Engineer: A phenylalanine stands among the strands of this site on the ATP synthase epsilon chain from Acidobacteriota. The binder is an 85-residue minibinder.

Target: MPERIHLEVVTPERKVFEADVERVEVPGLDGELGILPGHTELVSLLKPAGLLTYHIGNDTGEMAISDGFVEVSADRVTVLANKATRPEDIDLPRALRTKEQAEQQMQRALADPDADIGRAAVELERASFEVQIAERSR

Starting design: RRRRRFRFINFDDDGDDGEDISEMRDEIRDNFRALRKLIEDNPDNDPENTEPQREIFNYVMELLKRVVRLIRRRRRRRRRRRRRR

Structure prediction before any mutation:
């Protein structure tokens, strides 16, 4: 029985992280997915924002993931995300400005009957999550 | 020449995909492979060289969202049929 599965975390620009892990938890669209070696093959959309967690021995690693999907094969898990950032690497001042911009866009969308309120809400949720995770890791 | 099974989360029934979902599944797989290769083959990380990778990423995301919508629509129809039997 394999003790570890190969995890890759990738954005369209580059491979952000790669390691053999004992377990990875990804923020699936319909709920958190826990993936162990030998997991059945699948592909799933991820939440607009969420936390990826992986375990190697007693050590745990985390990444904030924005928009993406996961592919699981017998020997590999690939997370392809629009953005993948460790909590301690999030630029908090920029995350706060992005959240403020998303709040302003949401206010405009609420006042405009032709606006896409759903998109504005998703963008606000994503920005709020990034601030939350950045503040937690401080 | 058997293909590996390629499953989506939120699937009620493993073997009953319908022709449209099966075709989108194959296209997702092919474009995902292409995207991974482009990312691996881009050693310079030039922003202009990542535009094709971004386009493929967005396309795969849109296909996945369509597959999820189709699967959920079929689950609603099957639940209605079971209640009426």
């Amino acid at each position: 029985m394999p003790e570890r599965i190969h995890l890759e975390v990738v954005t369209p620009e580059r491979k952000v992280f790669e390691a053999d892990v004992e377990r990875v938890e990804v923020p699936g669209l319909d709920g958190e997915l826990g993936i162990l070696p030998g997991h059945t093959e699948l592909v799933s959309l991820l939440k607009p924002a969420g936390l990826l967690t992986y375990h190697i021995g007693n050590d745990t690693g985390e990444m904030a993931i924005s928009d993406g999907f996961v592919e699981v094969s017998a020997d590999r898990v690939t997370v392809l995300a629009n953005k993948a950032t460790r909590p301690e690497d999030i630029d908090l001042p920029r995350a706060l400005r992005t959240k403020e911009q998303a709040e302003q866009q949401m206010q405009r969308a609420l006042a405009d009957p032709d606006a896409d309120i759903g998109r504005a809400a998703v963008e606000l949720e994503r920005a709020s999550f990034e601030v939350q995770i950045a503040e937690r890791s401080r | 020449r058997r293909r590996r099974r390629f499953r989506f989360i939120n699937f009620d029934d493993d073997g009953d995909d319908g022709e449209d979902i099966s075709e989108m599944r194959d296209e997702i797989r092919d474009n995902f492979r292409a995207l991974r290769k482009l990312i691996e083959d881009n050693p310079d990380n030039d922003p202009e060289n990542t535009e094709p990778q971004r386009e493929i990423f967005n396309y795969v995301m849109e296909l996945l969202k369509r597959v999820v919508r189709l699967i959920r629509r079929r689950r609603r129809r099957r639940r209605r049929r079971r209640r009426r039997r």

How do they meet?

Analyst: The binder's two helices cover that residue, target Phe69, and nearby Pro12 and Leu80, while its N-terminal segment pairs with the backbone of target Val43. All structures and binding effects here are predictions, not experimental findings.

Engineer: What does F8W+I9L do in the binder's short strand?

Analyst: It scores level with the start. Trp8 rests on target Val43 as Phe8 does, so the bigger ring finds no new partner. Leu9 keeps target Ser44 but loses Leu33, and the backbone bonds from binder positions 7 and 9 to Val43 disappear. New contacts elsewhere may compensate.

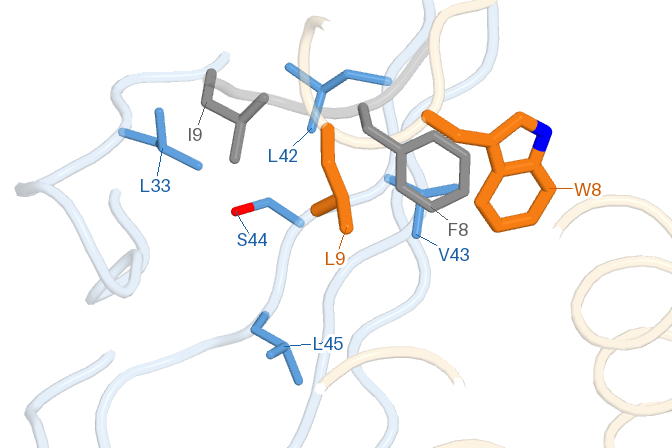
F8W+I9L near target Val43 and Ser44, with old side chains gray, new ones orange and target residues blue. Dashes in these pictures mark polar contacts in a single prediction; the discussion ignores those that don't recur across predictions.

Engineer: And F6I+R7M, in the loop before it?

Analyst: Affinity is expected to stay about the same. Position 6 trades target Val43 for Leu33, one greasy contact for another, and Met7 lacks Arg7's backbone bond to Val43. The start remains the best design so far.

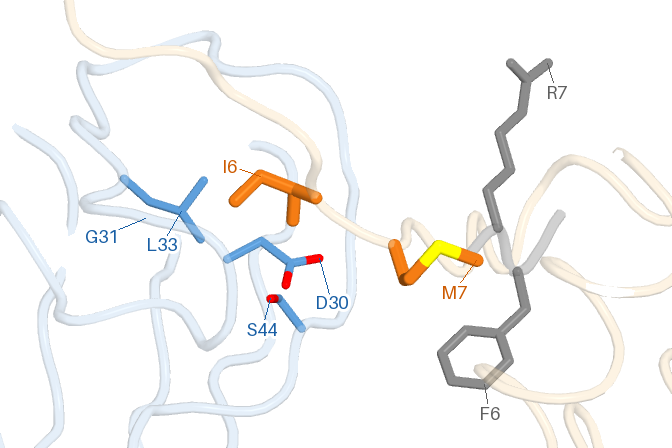
F6I+R7M near target Asp30 and Leu33, with the old binder laid onto the new pose.

Engineer: How does R5P+F8T+F32I fare?

Analyst: It scores above the start and becomes the best design so far. In the first helix, Ile32 keeps target Phe69 and Glu71, gives up Thr78 and Leu80, and reaches Val43. Thr8, whose branched shape suits strands, moves from target Val43 to Leu42 and Ser44, while Pro5 only grazes Asp30. Binder Arg36 gains a hydrogen bond to target Thr78. Smaller side chains may let the binder settle better, but no single swap can take the credit.

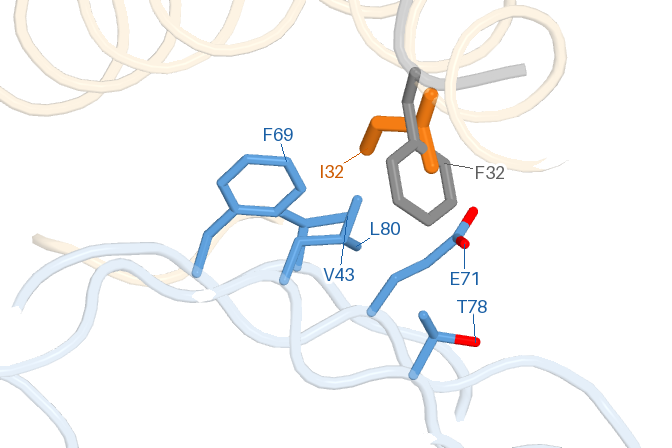
F32I with target Val43, Phe69, Glu71 and Leu80.

Engineer: Building on that, what about F6P+R7H+R78W?

Analyst: The score hardly moves. Binder Arg7 lies against target Leu29 and forms a salt bridge with Asp30, whereas His7 here only brushes Val43. Neither Pro6 nor Trp78, far along the second helix, holds the target. The contacts don't explain why losing the bridge costs so little.

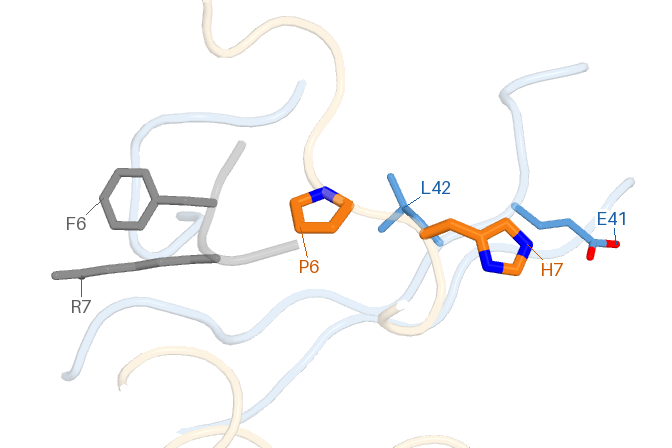
F6P+R7H near target Glu41 and Leu42, with the old binder laid onto the new pose.

Engineer: What happens with R36Q+L64M, one swap in each helix?

Analyst: That is expected to reduce affinity. Binder Arg36 forms a salt bridge with target Glu8 and lies along Arg76 and Thr78; the shorter, neutral Gln36 has only a hydrogen bond to Glu8. Met64 keeps target Val43 and Leu45 and adds Ser44, but loses Phe69, and the pose shifts. Thinner nonpolar packing at either position could be responsible.

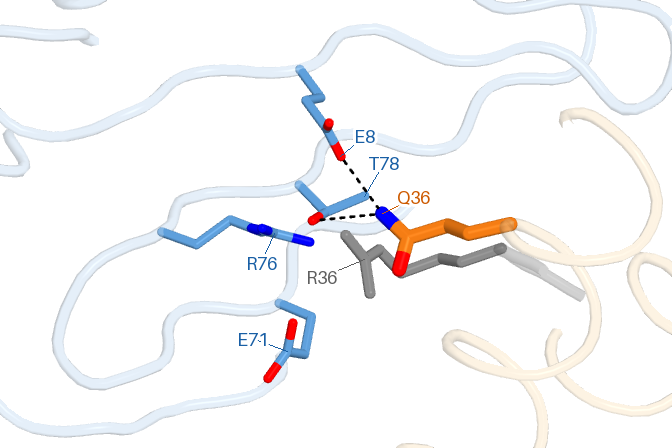
R36Q with target Glu8, Arg76 and Thr78.

Engineer: And F6N+I32Q+E40D?

Analyst: It is inferior by the score. Gln32 hydrogen-bonds to target Glu71 and touches Leu80, but leaves Val43 and sets a polar amide against Phe69, which plausibly costs more than the bond repays. Asp40, in the first helix, gains a salt bridge with target Lys15, though aspartate suits helices less than glutamate. Asn6 makes no lasting contact. The blame can't be divided.

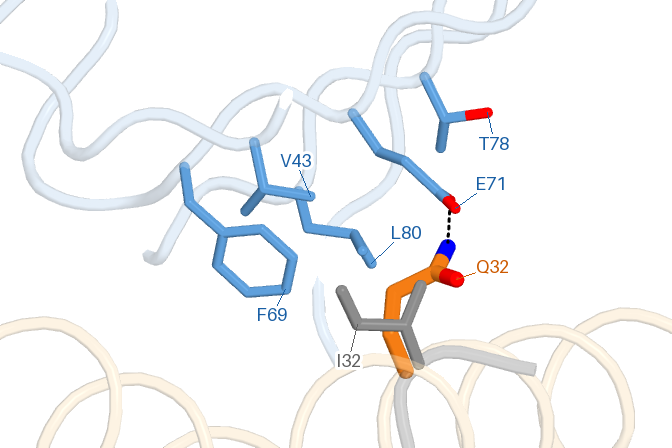
I32Q with target Val43, Phe69 and Glu71.

Engineer: What does T50P+L64F do in the second helix?

Analyst: It scores below the best design so far. Pro50 loses Thr50's contact with target Glu13 and restricts the backbone. Phe64 keeps all of Leu64's partners and adds target Ser44, yet binder Ile32 leaves target Val43 and binder Arg36 leaves Arg76. The ring may crowd the interface, or the proline may be at fault.

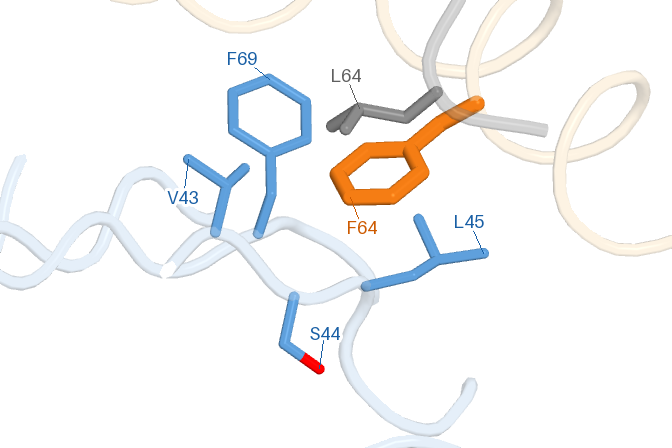
L64F with target Val43, Ser44, Leu45 and Phe69.

Engineer: How about R36L+R54K+L64I?

Analyst: No real change in affinity is expected. Leu36 gives up the bridge to target Glu8 but packs against Val10, Thr78 and Leu80, and it removes a positive charge near target Arg76, perhaps an even trade. In the second helix, Lys54 keeps the bridge to target Glu13 without the hydrogen bond to Asn82. Ile64 has the same partners as leucine.

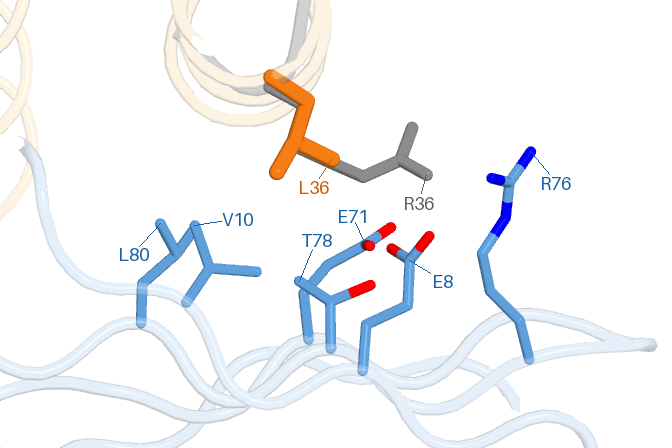
R36L with target Glu8, Val10, Thr78 and Leu80.

Engineer: Back near the N-terminus, what about R4L+R7Y+T8I?

Analyst: They score on a par with the best design so far. Tyr7 still covers target Leu29 and Asp30, without a salt bridge. The greasier Ile8 keeps target Leu42 and exchanges Ser44 for Leu33. Position 4 stays off the target either way.

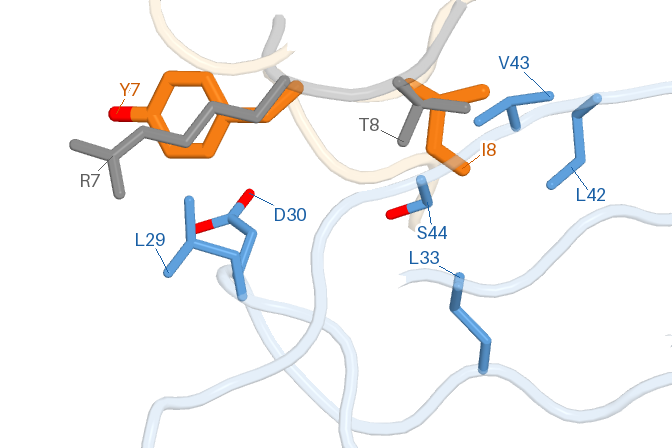
R7Y+T8I with target Leu29, Asp30, Leu33 and Leu42.

Engineer: What comes of P5E+R36Y+M61W?

Analyst: The design scores far below the best design so far. Met61, in the second helix, fits against target Leu45, Gly68 and Phe69; Trp61 loses all three and meets Asp67 instead. Its rigid bulk probably can't fit where flexible methionine does. Tyr36 hydrogen-bonds to target Glu8 and packs against Val10 and Thr78, while Glu5 holds nothing. Trp61 is the leading suspect, but it isn't tested alone.

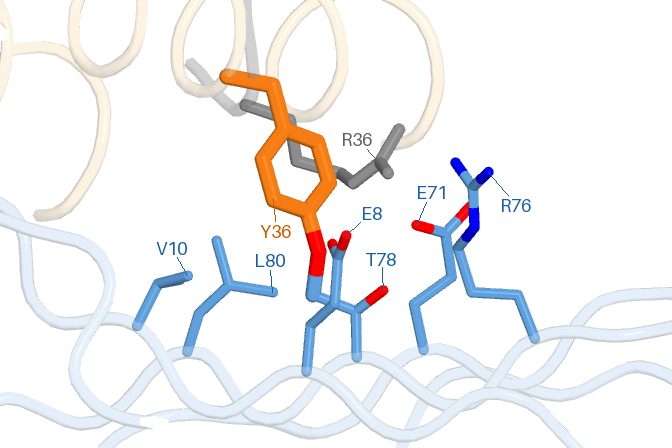
R36Y with target Glu8, Val10 and Thr78.

Engineer: And F11W+R36L+N45G?

Analyst: It is neither superior nor inferior by the score. In the loop after the strand, Trp11 extends Phe11's contact with target Val43 to Glu41 and Leu42, and bonds to Glu41's backbone. Leu36 again swaps the salt bridge for packing, here on target Thr78 and Leu80. Binder Gly45, a loop residue, loses Asn45's contact with target Arg14. Gains and losses may cancel.

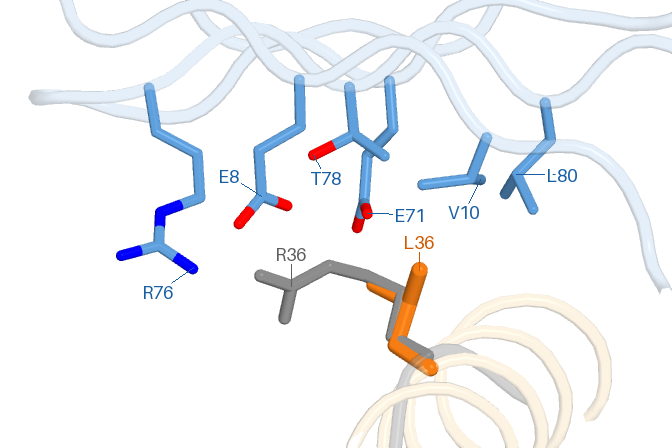
R36L with target Glu8, Thr78 and Leu80.

Engineer: What if the set is F11W+R25K+R36L?

Analyst: The score is again about level. Trp11 makes the same contacts, Leu36 lies on target Val10 and Thr78, and position 25 in the first helix stays clear of the target. Binder Arg7 gains backbone bonds to target Ser44 and Leu45, with no evident net benefit.

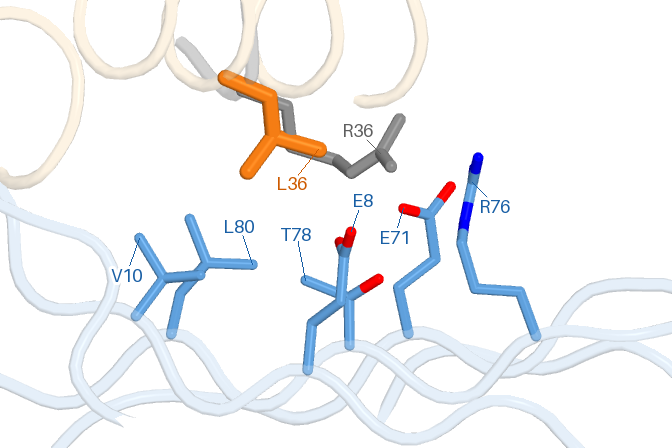
R36L with target Val10, Arg76 and Thr78.

Engineer: What about changing charges with D12N+K65E?

Analyst: Affinity is expected to hold steady. Asn12 removes a negative loop charge near target Glu41 but makes no stable contact. Position 65, in the second helix, only skims target Leu45 with either charge. Neither charge seems to matter much.

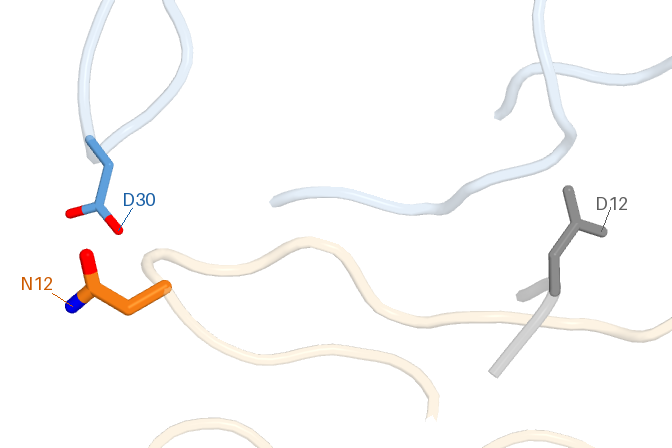
D12N with target Asp30, with the old binder laid onto the new pose.

Engineer: How does R7H+L64I do?

Analyst: It is expected to enhance affinity and becomes the best design so far. His7 replaces the salt bridge with a hydrogen bond to target Asp30, packs against Leu29, Asp30 and Leu45, and bonds through its backbone to Asp30, Ser44 and Leu45. Ile64 retains target Val43, Leu45 and Phe69. A better anchored loop is a plausible reason, but each swap appears earlier in other company without a gain, so the credit belongs to the pair.

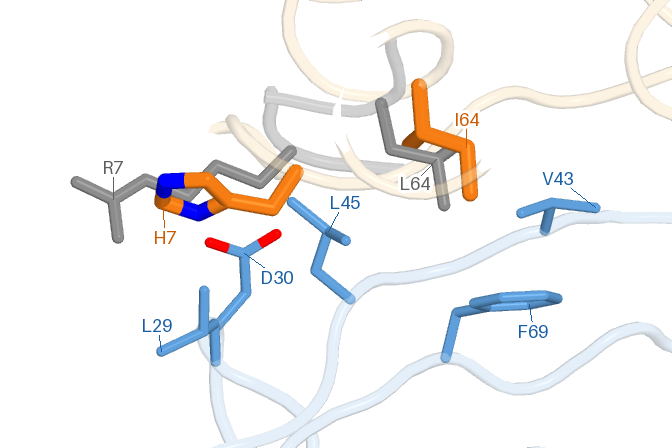
R7H+L64I with target Leu29, Asp30, Leu45 and Phe69.

Engineer: From there, what does I9V+F11L+R29K do?

Analyst: It scores much the same. Val9 keeps the backbone bond to target Val43. In this background Phe11 already covers target Glu41, Leu42 and Val43 and bonds to Glu41's backbone, and Leu11 does likewise, so a ring seems unnecessary. Lys29, in the first helix, loses Arg29's salt bridge with target Glu41.

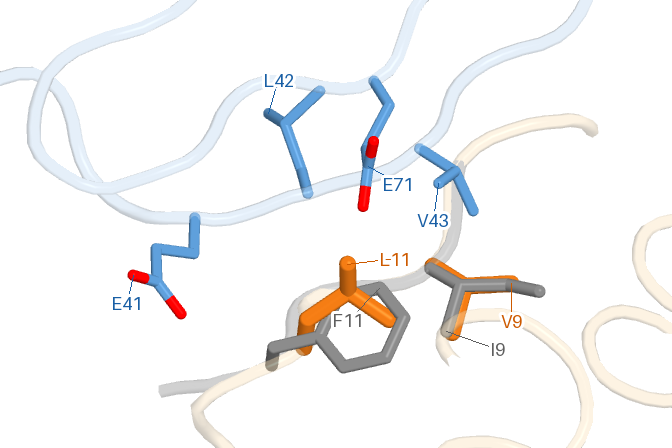
I9V+F11L with target Glu41, Leu42 and Val43.

Engineer: And R36L+V60L?

Analyst: The score can't separate it from the best design so far. Leu36 trades target Glu8 and Arg76 for Val10, keeping Thr78, and binder Glu40 loses its bridge to target Lys15. In the second helix, Leu60 touches target Phe69 just as valine does, so its extra carbon finds no new partner.

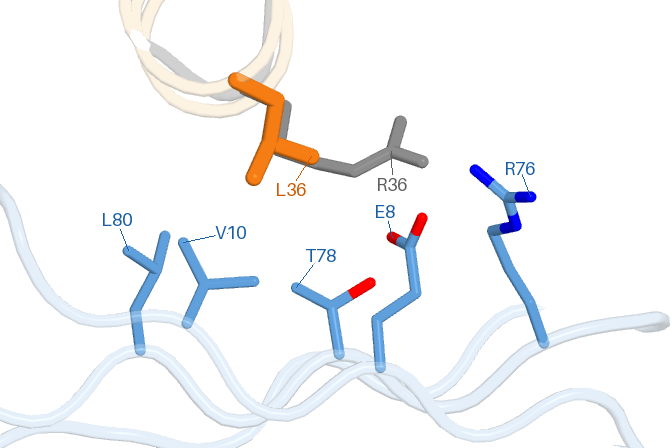
R36L with target Glu8, Val10 and Thr78.

Engineer: What about R36L+R54K?

Analyst: Expected affinity is essentially unchanged. Leu36 packs against target Val10, Thr78 and Leu80. Lys54 keeps target Pro12 but loses both Glu13 and Asn82, while binder Arg33 gains a bridge to target Glu71. These individual salt bridges look dispensable.

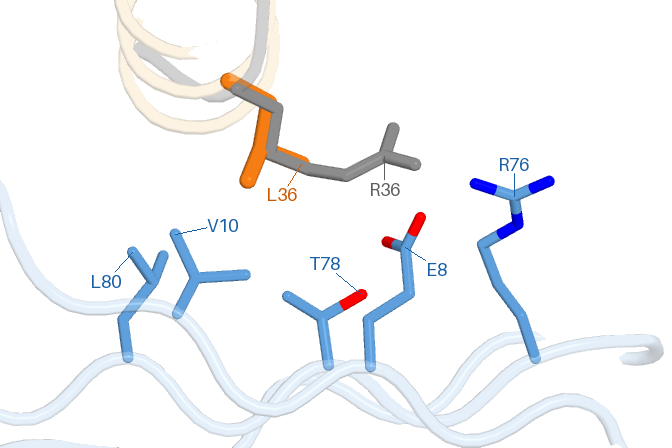
R36L with target Val10, Thr78 and Leu80.

Engineer: Which design comes out on top?

Analyst: The one carrying R5P+R7H+F8T+F32I+L64I. It scores far above the start, and its predicted interface is confident.

Final design: RRRRPFHTINFDDDGDDGEDISEMRDEIRDNIRALRKLIEDNPDNDPENTEPQREIFNYVMELIKRVVRLIRRRRRRRRRRRRRR

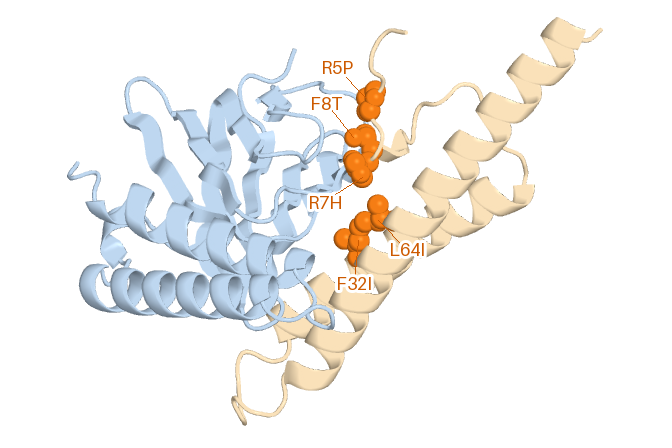
The final complex, with the target pale blue, the binder pale orange and side chains that differ from the start as orange spheres.

Engineer: So what does this target want from a binder?

Analyst: The predictions favor nonpolar cover around target Phe69, from binder Ile32, Phe57, Val60, Met61 and Ile64, with Leu35 and Ile39 reaching toward target Leu80 and Pro12. Phe57 has the broadest reach, though it is never varied. They also favor backbone pairing along target Glu41 to Leu45, with binder His7 beside target Asp30, Thr8 in the strand and a hydrophobic residue at 11. Binder position 36 accepts arginine or leucine, and 54 arginine or lysine.

The predictions weigh against tryptophan at 61 most strongly, and also against glutamine at 32 or 36, methionine or phenylalanine at 64, and proline at 50, although each is seen only alongside other swaps. Overall, fit against the nonpolar patch appears to matter more than any one salt bridge at its rim.